Designing a minibinder against the MAM domain of ALK

The target was the MAM domain of the human ALK tyrosine kinase receptor.

Target sequence: LECSFDFPCELEYSPPLHDLRNQSWSWRRIPSEEASQMDLLDGPGAERSKEMPRGSFLLLNTSADSKHTILSPWMRSSSEHCTLAVSVHRHLQPSGRYIAQLLPHNEAAREILLMPTPGKHGWTVLQGRIGRPDNPFRVALEYISSGNRSLSAVDFFALKNCSE

Starting binder: TLIVRVVKDANNLKGEFYIVFKLGDDLFIPVYKEIKKAPEGEKEVIFEYKFEESGDYYALIIISYQDEKGYTYYEDFLYIIKAIVLN

The predicted pose of the binder on its target:
């Protein structure tokens, strides 16, 4: 499964994506060019446009304590190398945090530890090990923000190397 | 022995400390997790880990803290460690 948000994907959103008229409430799919016109400094749109000016990504702008979730469809893995990879934008001093969870069928949720790129801010890839769960599973990426103004962006959501 | 001392002049300092074994470029195995909260009034947390097997590791530290207005911020630090155990 790979989603670059250039097109609609088979991901679920909480809160739902189609309610994005409220910028402080839901993930919003946005073209990089439009986002760069909204960013005045080193925001996600400006940096993304330098690397990939024709793509789109998800944007969340929030100023309240909130939890926003991206949820994969049901999946299986036959490989110990199955990995969650997400490209996210990280501010220099973020007031929010990305958390990933593995949600196996009929089992308790388990944390997927997201490994950042050393010493990097701005657009970066976080990776976390899924492995080979015995049961079908879903993967949740959560952004947890505090009451401070917070900007979160996701460029892609992918499960990699999940087949032998 | 690895000792990590996190100092932040801020309120409600909390740290999460992970040691992750690196097995190739695409496989990371968490082998240790510890979460500490700085005692009230203190501005540091200290983590300690003794490596018992040689290898390549990551030390990941995630901290949270509040500014004077009560807003919470998060920072993370990733260190690459090559451990050599002599016996």
């Amino acid at each position: 499964l790979e989603c670059s948000f250039d097109f609609p994907c088979e991901l679920e959103y909480s809160p739902p994506l189609h309610d994005l008229r409220n910028q402080s409430w839901s993930w919003r799919r946005i073209p990089s060019e439009e986002a760069s016109q909204m960013d005045l400094l080193d925001g996600p749109g400006a940096e993304r446009s330098k690397e990939m000016p024709r793509g789109s990504f998800l944007l969340l702008n929030t100023s309240a304590d909130s939890k926003h979730t991206i949820l994969s469809p049901w999946m299986r893995s036959s490989s110990e190398h199955c990995t969650l990879a997400v490209s996210v934008h990280r501010h220099l001093q973020p007031s929010g945090r990305y958390i990933a969870q593995l949600l196996p069928h009929n089992e308790a949720a388990r944390e997927i530890l997201l490994m950042p790129t050393p010493g990097k801010h701005g657009w970066t890839v976080l990776q976390g090990r899924i492995g080979r769960p015995d049961n079908p599973f879903r993967v949740a990426l959560e952004y947890i923000s505090s009451g401070n103004r917070s900007l979160s962006a996701v460029d892609f959501f992918a499960l990699k190397n999940c087949s032998e | 022995t690895l000792i990590v001392r996190v100092v932040k002049d801020a309120n409600n300092l909390k740290g999460e400390f992970y040691i992750v074994f690196k097995l190739g470029d695409d496989l990371f195995i968490p082998v240790y997790k510890e979460i500490k909260k700085a005692p009230e009034g203190e501005k540091e947390v200290i983590f300690e880990y003794k490596f018992e097997e040689s290898g390549d590791y990551y030390a990941l530290i995630i901290i949270s803290y509040q500014d004077e207005k009560g807003y919470t911020y998060y920072e993370d630090f990733l260190y690459i460690i090559k451990a050599i155990v002599l016996n």

Nothing was measured in the laboratory, and every structure and outcome described here is a computed prediction.

Round 1 made the binder mutations Asp26→Leu + Thr72→Gln + Asp76→Glu. Asp26 grazed the target's His81, Thr83 and Asn161, Thr72 had a backbone hydrogen bond with target Ser146, and Asp76 formed a salt bridge with target Arg90. The set was predicted to be neutral, and the starting design remained the running best. The variant could not be placed reliably on the target, so its contacts were unknown.

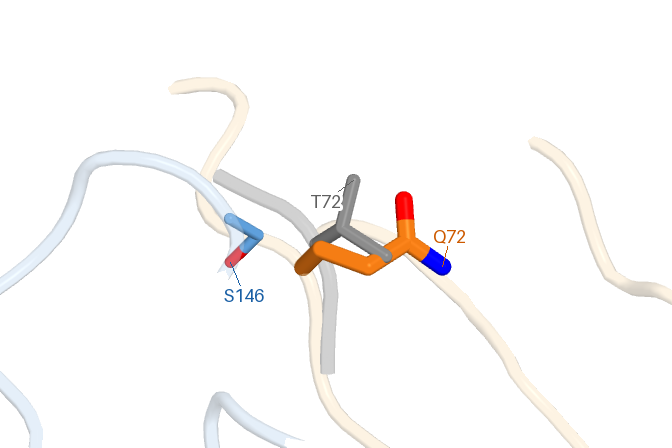
Binder Thr72→Gln beside target Ser146, with the old side chain in gray, the new one in orange and the target in blue. Throughout, dashed lines are the polar contacts of just the one model drawn; the discussion ignores those that don't recur across predictions.

Round 2 tried Val20→Tyr + Asp26→Asn. Val20, in the binder's second strand, rested against target Met115, while loop residue Asp26 made only glancing contacts. Computed binding went down. No dependable binding mode emerged, though a tyrosine ring may have been too bulky for the space valine filled.

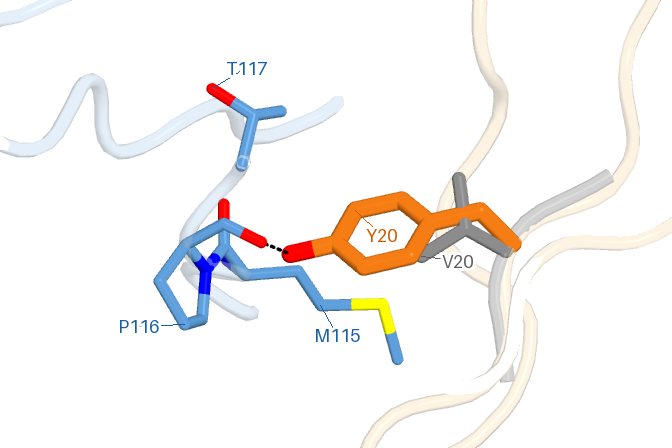
Val20→Tyr with target Met115, Pro116 and Thr117, the old binder overlaid on the new pose.

Round 3 combined Tyr18→Arg + Leu60→Tyr. Both original residues lay against target Leu113, and Leu60, in the fifth strand, also met target Pro116. The pair was predicted to be deleterious. The binder's placement was uncertain, but exchanging an aromatic ring for a charged group beside a leucine could have cost hydrophobic packing.

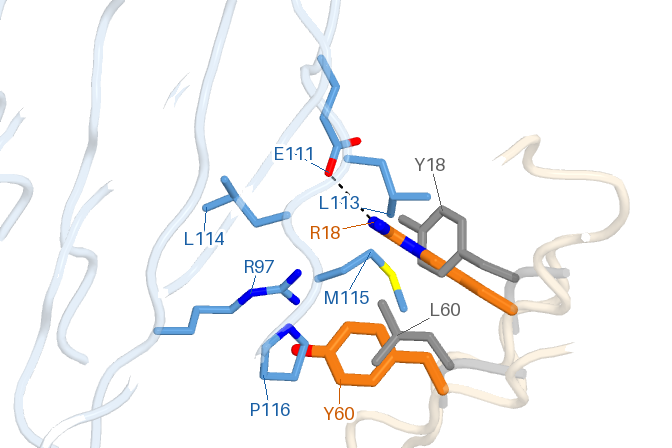
Tyr18→Arg + Leu60→Tyr with target Arg97, Glu111 and Leu113 through Pro116.

Round 4 introduced Phe28→Leu + Glu53→Lys + Leu60→Tyr. Phe28 leaned on target Met115, loop residue Glu53 had no lasting contact, and Leu60 covered target Leu113 and Pro116. Predicted binding was weaker. Without a trustworthy complex, the loss could not be traced to any one mutation.

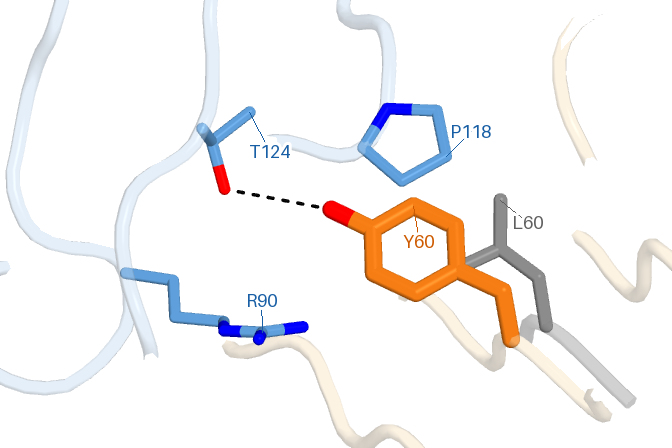
Leu60→Tyr with target Arg90, Pro118 and Thr124, the old binder overlaid on the new pose.

Round 5 tried Phe28→Leu + Pro30→Gln + Leu60→Tyr. In the third strand, Phe28 met target Met115 and Pro30 met target Leu113, while Leu60 lay on target Leu113 and Pro116. Computed binding went up slightly, and this became the running best. Leu28 and Gln30 touched the target only lightly, but Tyr60 spanned its Leu113, Met115 and Pro116. The larger ring may have covered this hydrophobic patch better, and removing proline may have steadied the strand. Since round 4 shared two of these mutations, the different outcome pointed to position 30 or 53.

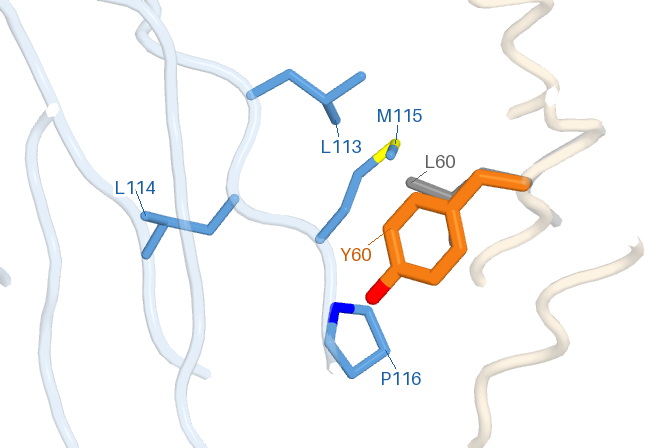
Leu60→Tyr with target Leu113, Leu114, Met115 and Pro116.

Round 6 made Gln30→Leu + Tyr60→Phe + Tyr74→Phe. Gln30 brushed target Leu113, and Tyr60 covered the hydrophobic patch. Tyr74, in the sixth strand, bonded backbone to backbone with target Pro94 and lay along target Ser95, Gly96 and Arg97. The mutations were predicted to be tolerated but were not kept. All three positions held their contacts, suggesting that neither hydroxyl was essential, although binder Tyr65 and Tyr73 lost touch with target Gln93.

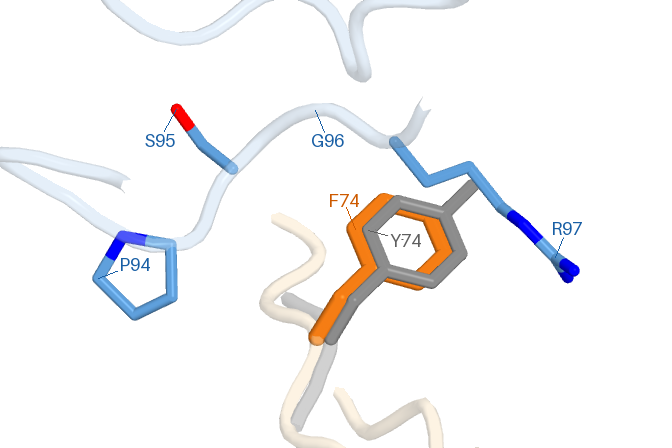
Tyr74→Phe with target Pro94, Ser95, Gly96 and Arg97.

Round 7 combined Gln30→Asn + Val31→Ile + Tyr60→Leu. Gln30 grazed target Leu113, Val31 had no regular partner, and Tyr60 lay across the patch. The result was computed to be unfavorable. Asn30 settled against target Leu113, and Leu60 no longer reached target Met115, though binder Leu28 moved onto it. Contacts elsewhere with target Arg129 and Gln93 were lost, so the penalty may have been spread over the interface.

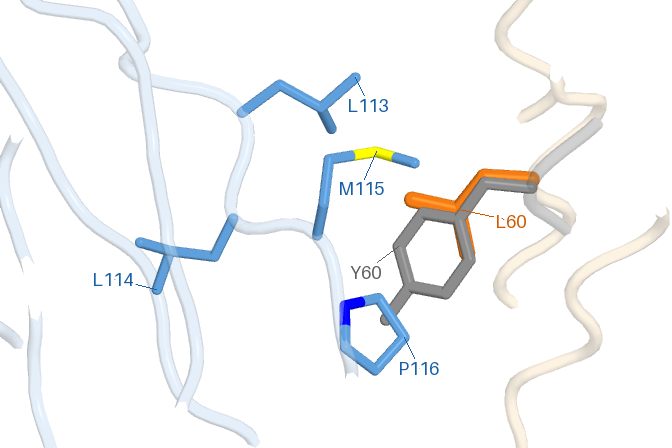
Tyr60→Leu with target Leu113, Leu114, Met115 and Pro116.

Round 8 changed the sixth strand with Tyr71→Gln + Ile80→Gln. Tyr71 rested on target Gly147 and Asn148, and Ile80 on target Pro118. Predicted binding was about the same, and the running best stood. Gln71 formed hydrogen bonds to the backbone of target Ser146 and Asn148, while Gln80 only skimmed Pro118. Binder Tyr73 lost its own hydrogen bond to Asn148, so gains and losses perhaps cancelled.

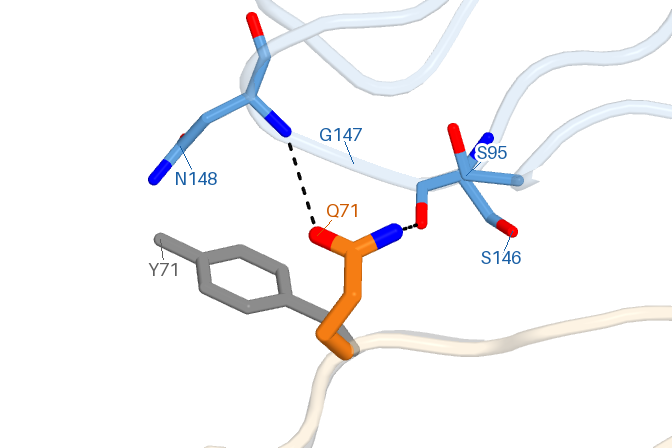
Tyr71→Gln with target Ser95, Ser146, Gly147 and Asn148.

Round 9 tried Phe21→Tyr + Leu28→Phe + Tyr60→Leu. Phe21 made no persistent contact, Leu28 brushed target Met115 and Arg129, and Tyr60 covered the patch. The combination was predicted to be neutral and was set aside. Tyr21 stayed off the target, Phe28 grazed Arg129, and Leu60 again fell short of Met115. A ring at position 60 therefore seemed dispensable, at least alongside these other mutations.

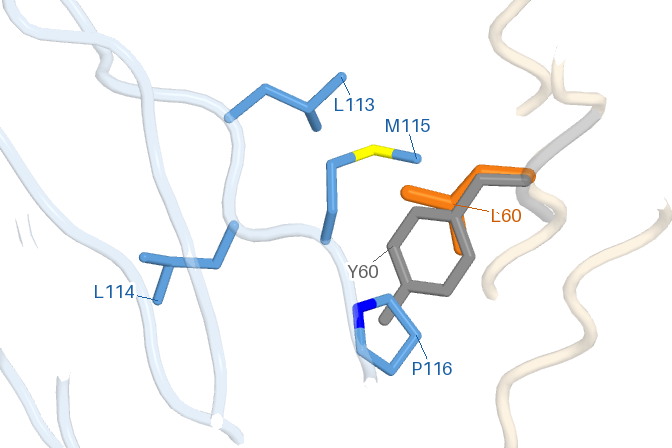
Tyr60→Leu beside target Leu113, Leu114, Met115 and Pro116.

Round 10 introduced Asp26→Thr + Leu27→Asp + Tyr73→His. Asp26 skimmed target His81, and Leu27 lay against target Arg129. Tyr73 rested on target Gln93 and Ser95 and hydrogen bonded to target Asn148. Computed binding went down sharply. No reliable complex was obtained, so there was no evidence that Asp27 paired with the arginine. Lost packing at position 27 or 73 was a plausible cause, but the mutations were not tested separately.

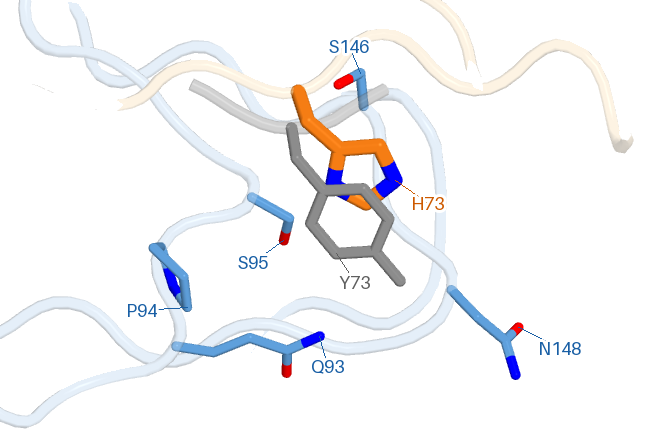
Tyr73→His with target Gln93, Pro94, Ser95, Ser146 and Asn148.

Round 11 made Thr1→Gly + Phe21→Tyr + Ile80→Glu. Neither the terminal Thr1 nor Phe21, in the second strand, consistently met the target, while Ile80 sat against target Pro118. Predicted binding was much stronger, and all three mutations entered the running best. Gly1 and Tyr21 gained no contacts and Glu80 only grazed Pro118, so the contacts did not explain the gain. An effect on the binder's own fold was possible, but no single mutation could be credited.

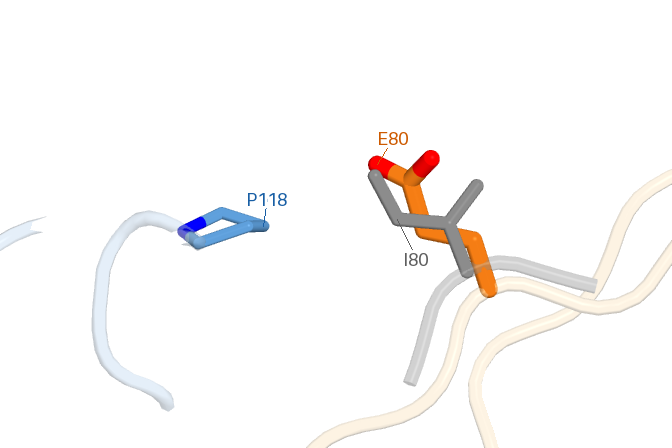
Ile80→Glu with target Pro118.

Round 12 combined Leu27→Tyr + Tyr74→His. Leu27 leaned on target Arg129, and Tyr74 ran along the target from Pro94 to Arg97. The pair was predicted to be damaging. Tyr27 reached target Glu80 and His81 and hydrogen bonded to Arg129, whereas His74 kept the backbone bond but lost its packing against target Ser95. Since phenylalanine had preserved that packing, the smaller, more polar histidine may have cost more than Tyr27 added.

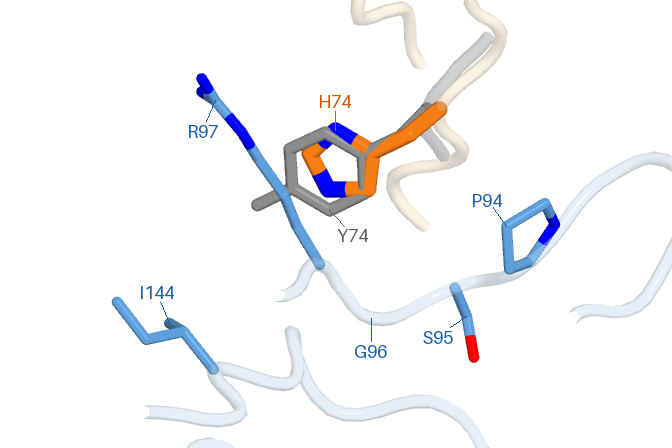
Tyr74→His with target Pro94, Ser95, Gly96, Arg97 and Ile144.

Round 13 tried Leu23→Lys + Gly24→Ser, at second-strand positions with no stable target contact. This was predicted to be beneficial and became the running best. Lys23 stayed clear of the target, and Ser24 just reached target His81. So light a touch explained little, and the benefit may instead have come from a more polar surface or a less flexible backbone.

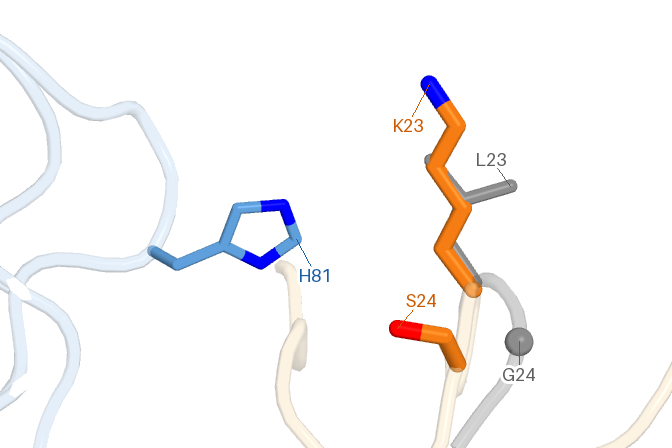
Leu23→Lys + Gly24→Ser with target His81.

Round 14 made Leu28→Asp + Lys33→Asn in the third strand. Leu28 by then only brushed target Arg129, and Lys33 formed a salt bridge with target Glu111. Computed binding went down. Asp28 grazed target Met115 and Arg129, Asn33 had no steady partner, and binder Tyr18 lost a hydrogen bond to Glu111. Leaving that glutamate unpaired probably hurt, as might placing a carboxylate beside methionine.

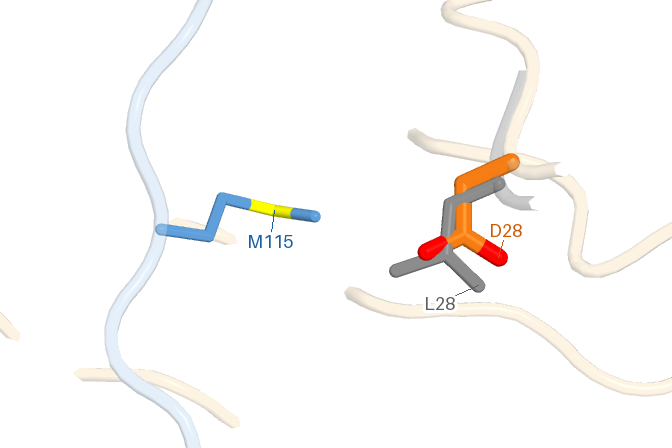
Leu28→Asp with target Met115.

The best design overall came from round 13, and its predicted binding was much stronger than that of the start, with a confidently modelled interface. It carried Thr1→Gly + Phe21→Tyr + Leu23→Lys + Gly24→Ser + Phe28→Leu + Pro30→Gln + Leu60→Tyr + Ile80→Glu.

Final binder: GLIVRVVKDANNLKGEFYIVYKKSDDLLIQVYKEIKKAPEGEKEVIFEYKFEESGDYYAYIIISYQDEKGYTYYEDFLYEIKAIVLN

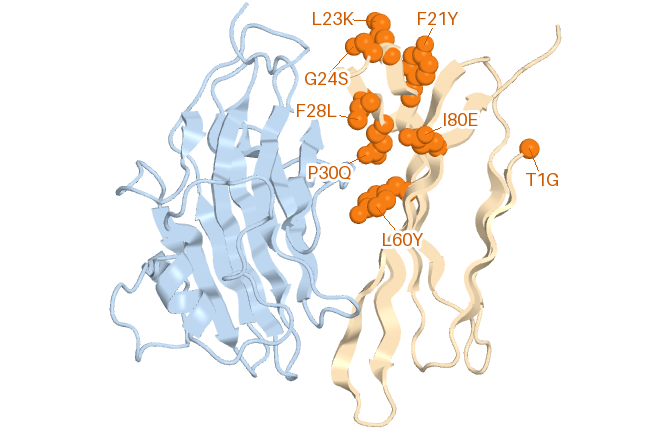
The whole final complex, with the target in pale blue, the binder in pale orange and side chains that differ from the start as orange spheres.

The predictions favored a binder that covered the target's Leu113, Met115 and Pro116 with hydrophobic or aromatic side chains, here Tyr18, Val20, Tyr58 and Tyr60. They also favored large rings at binder positions 73 and 74, lying along target Gln93 to Arg97 with a backbone bond to Pro94, and leucine at position 27 against target Arg129. Complementary charges completed the interface, with binder Glu16, Lys33 and Asp76 pairing with target Arg97, Glu111 and Arg90, respectively. The clearest computed gains came from mostly polar mutations at or beyond the interface's edge. The predictions disfavored designs with arginine at binder position 18, tyrosine at 20, aspartate at 27 or 28, asparagine at 33, or histidine at 73 or 74, though each was seen only alongside other mutations.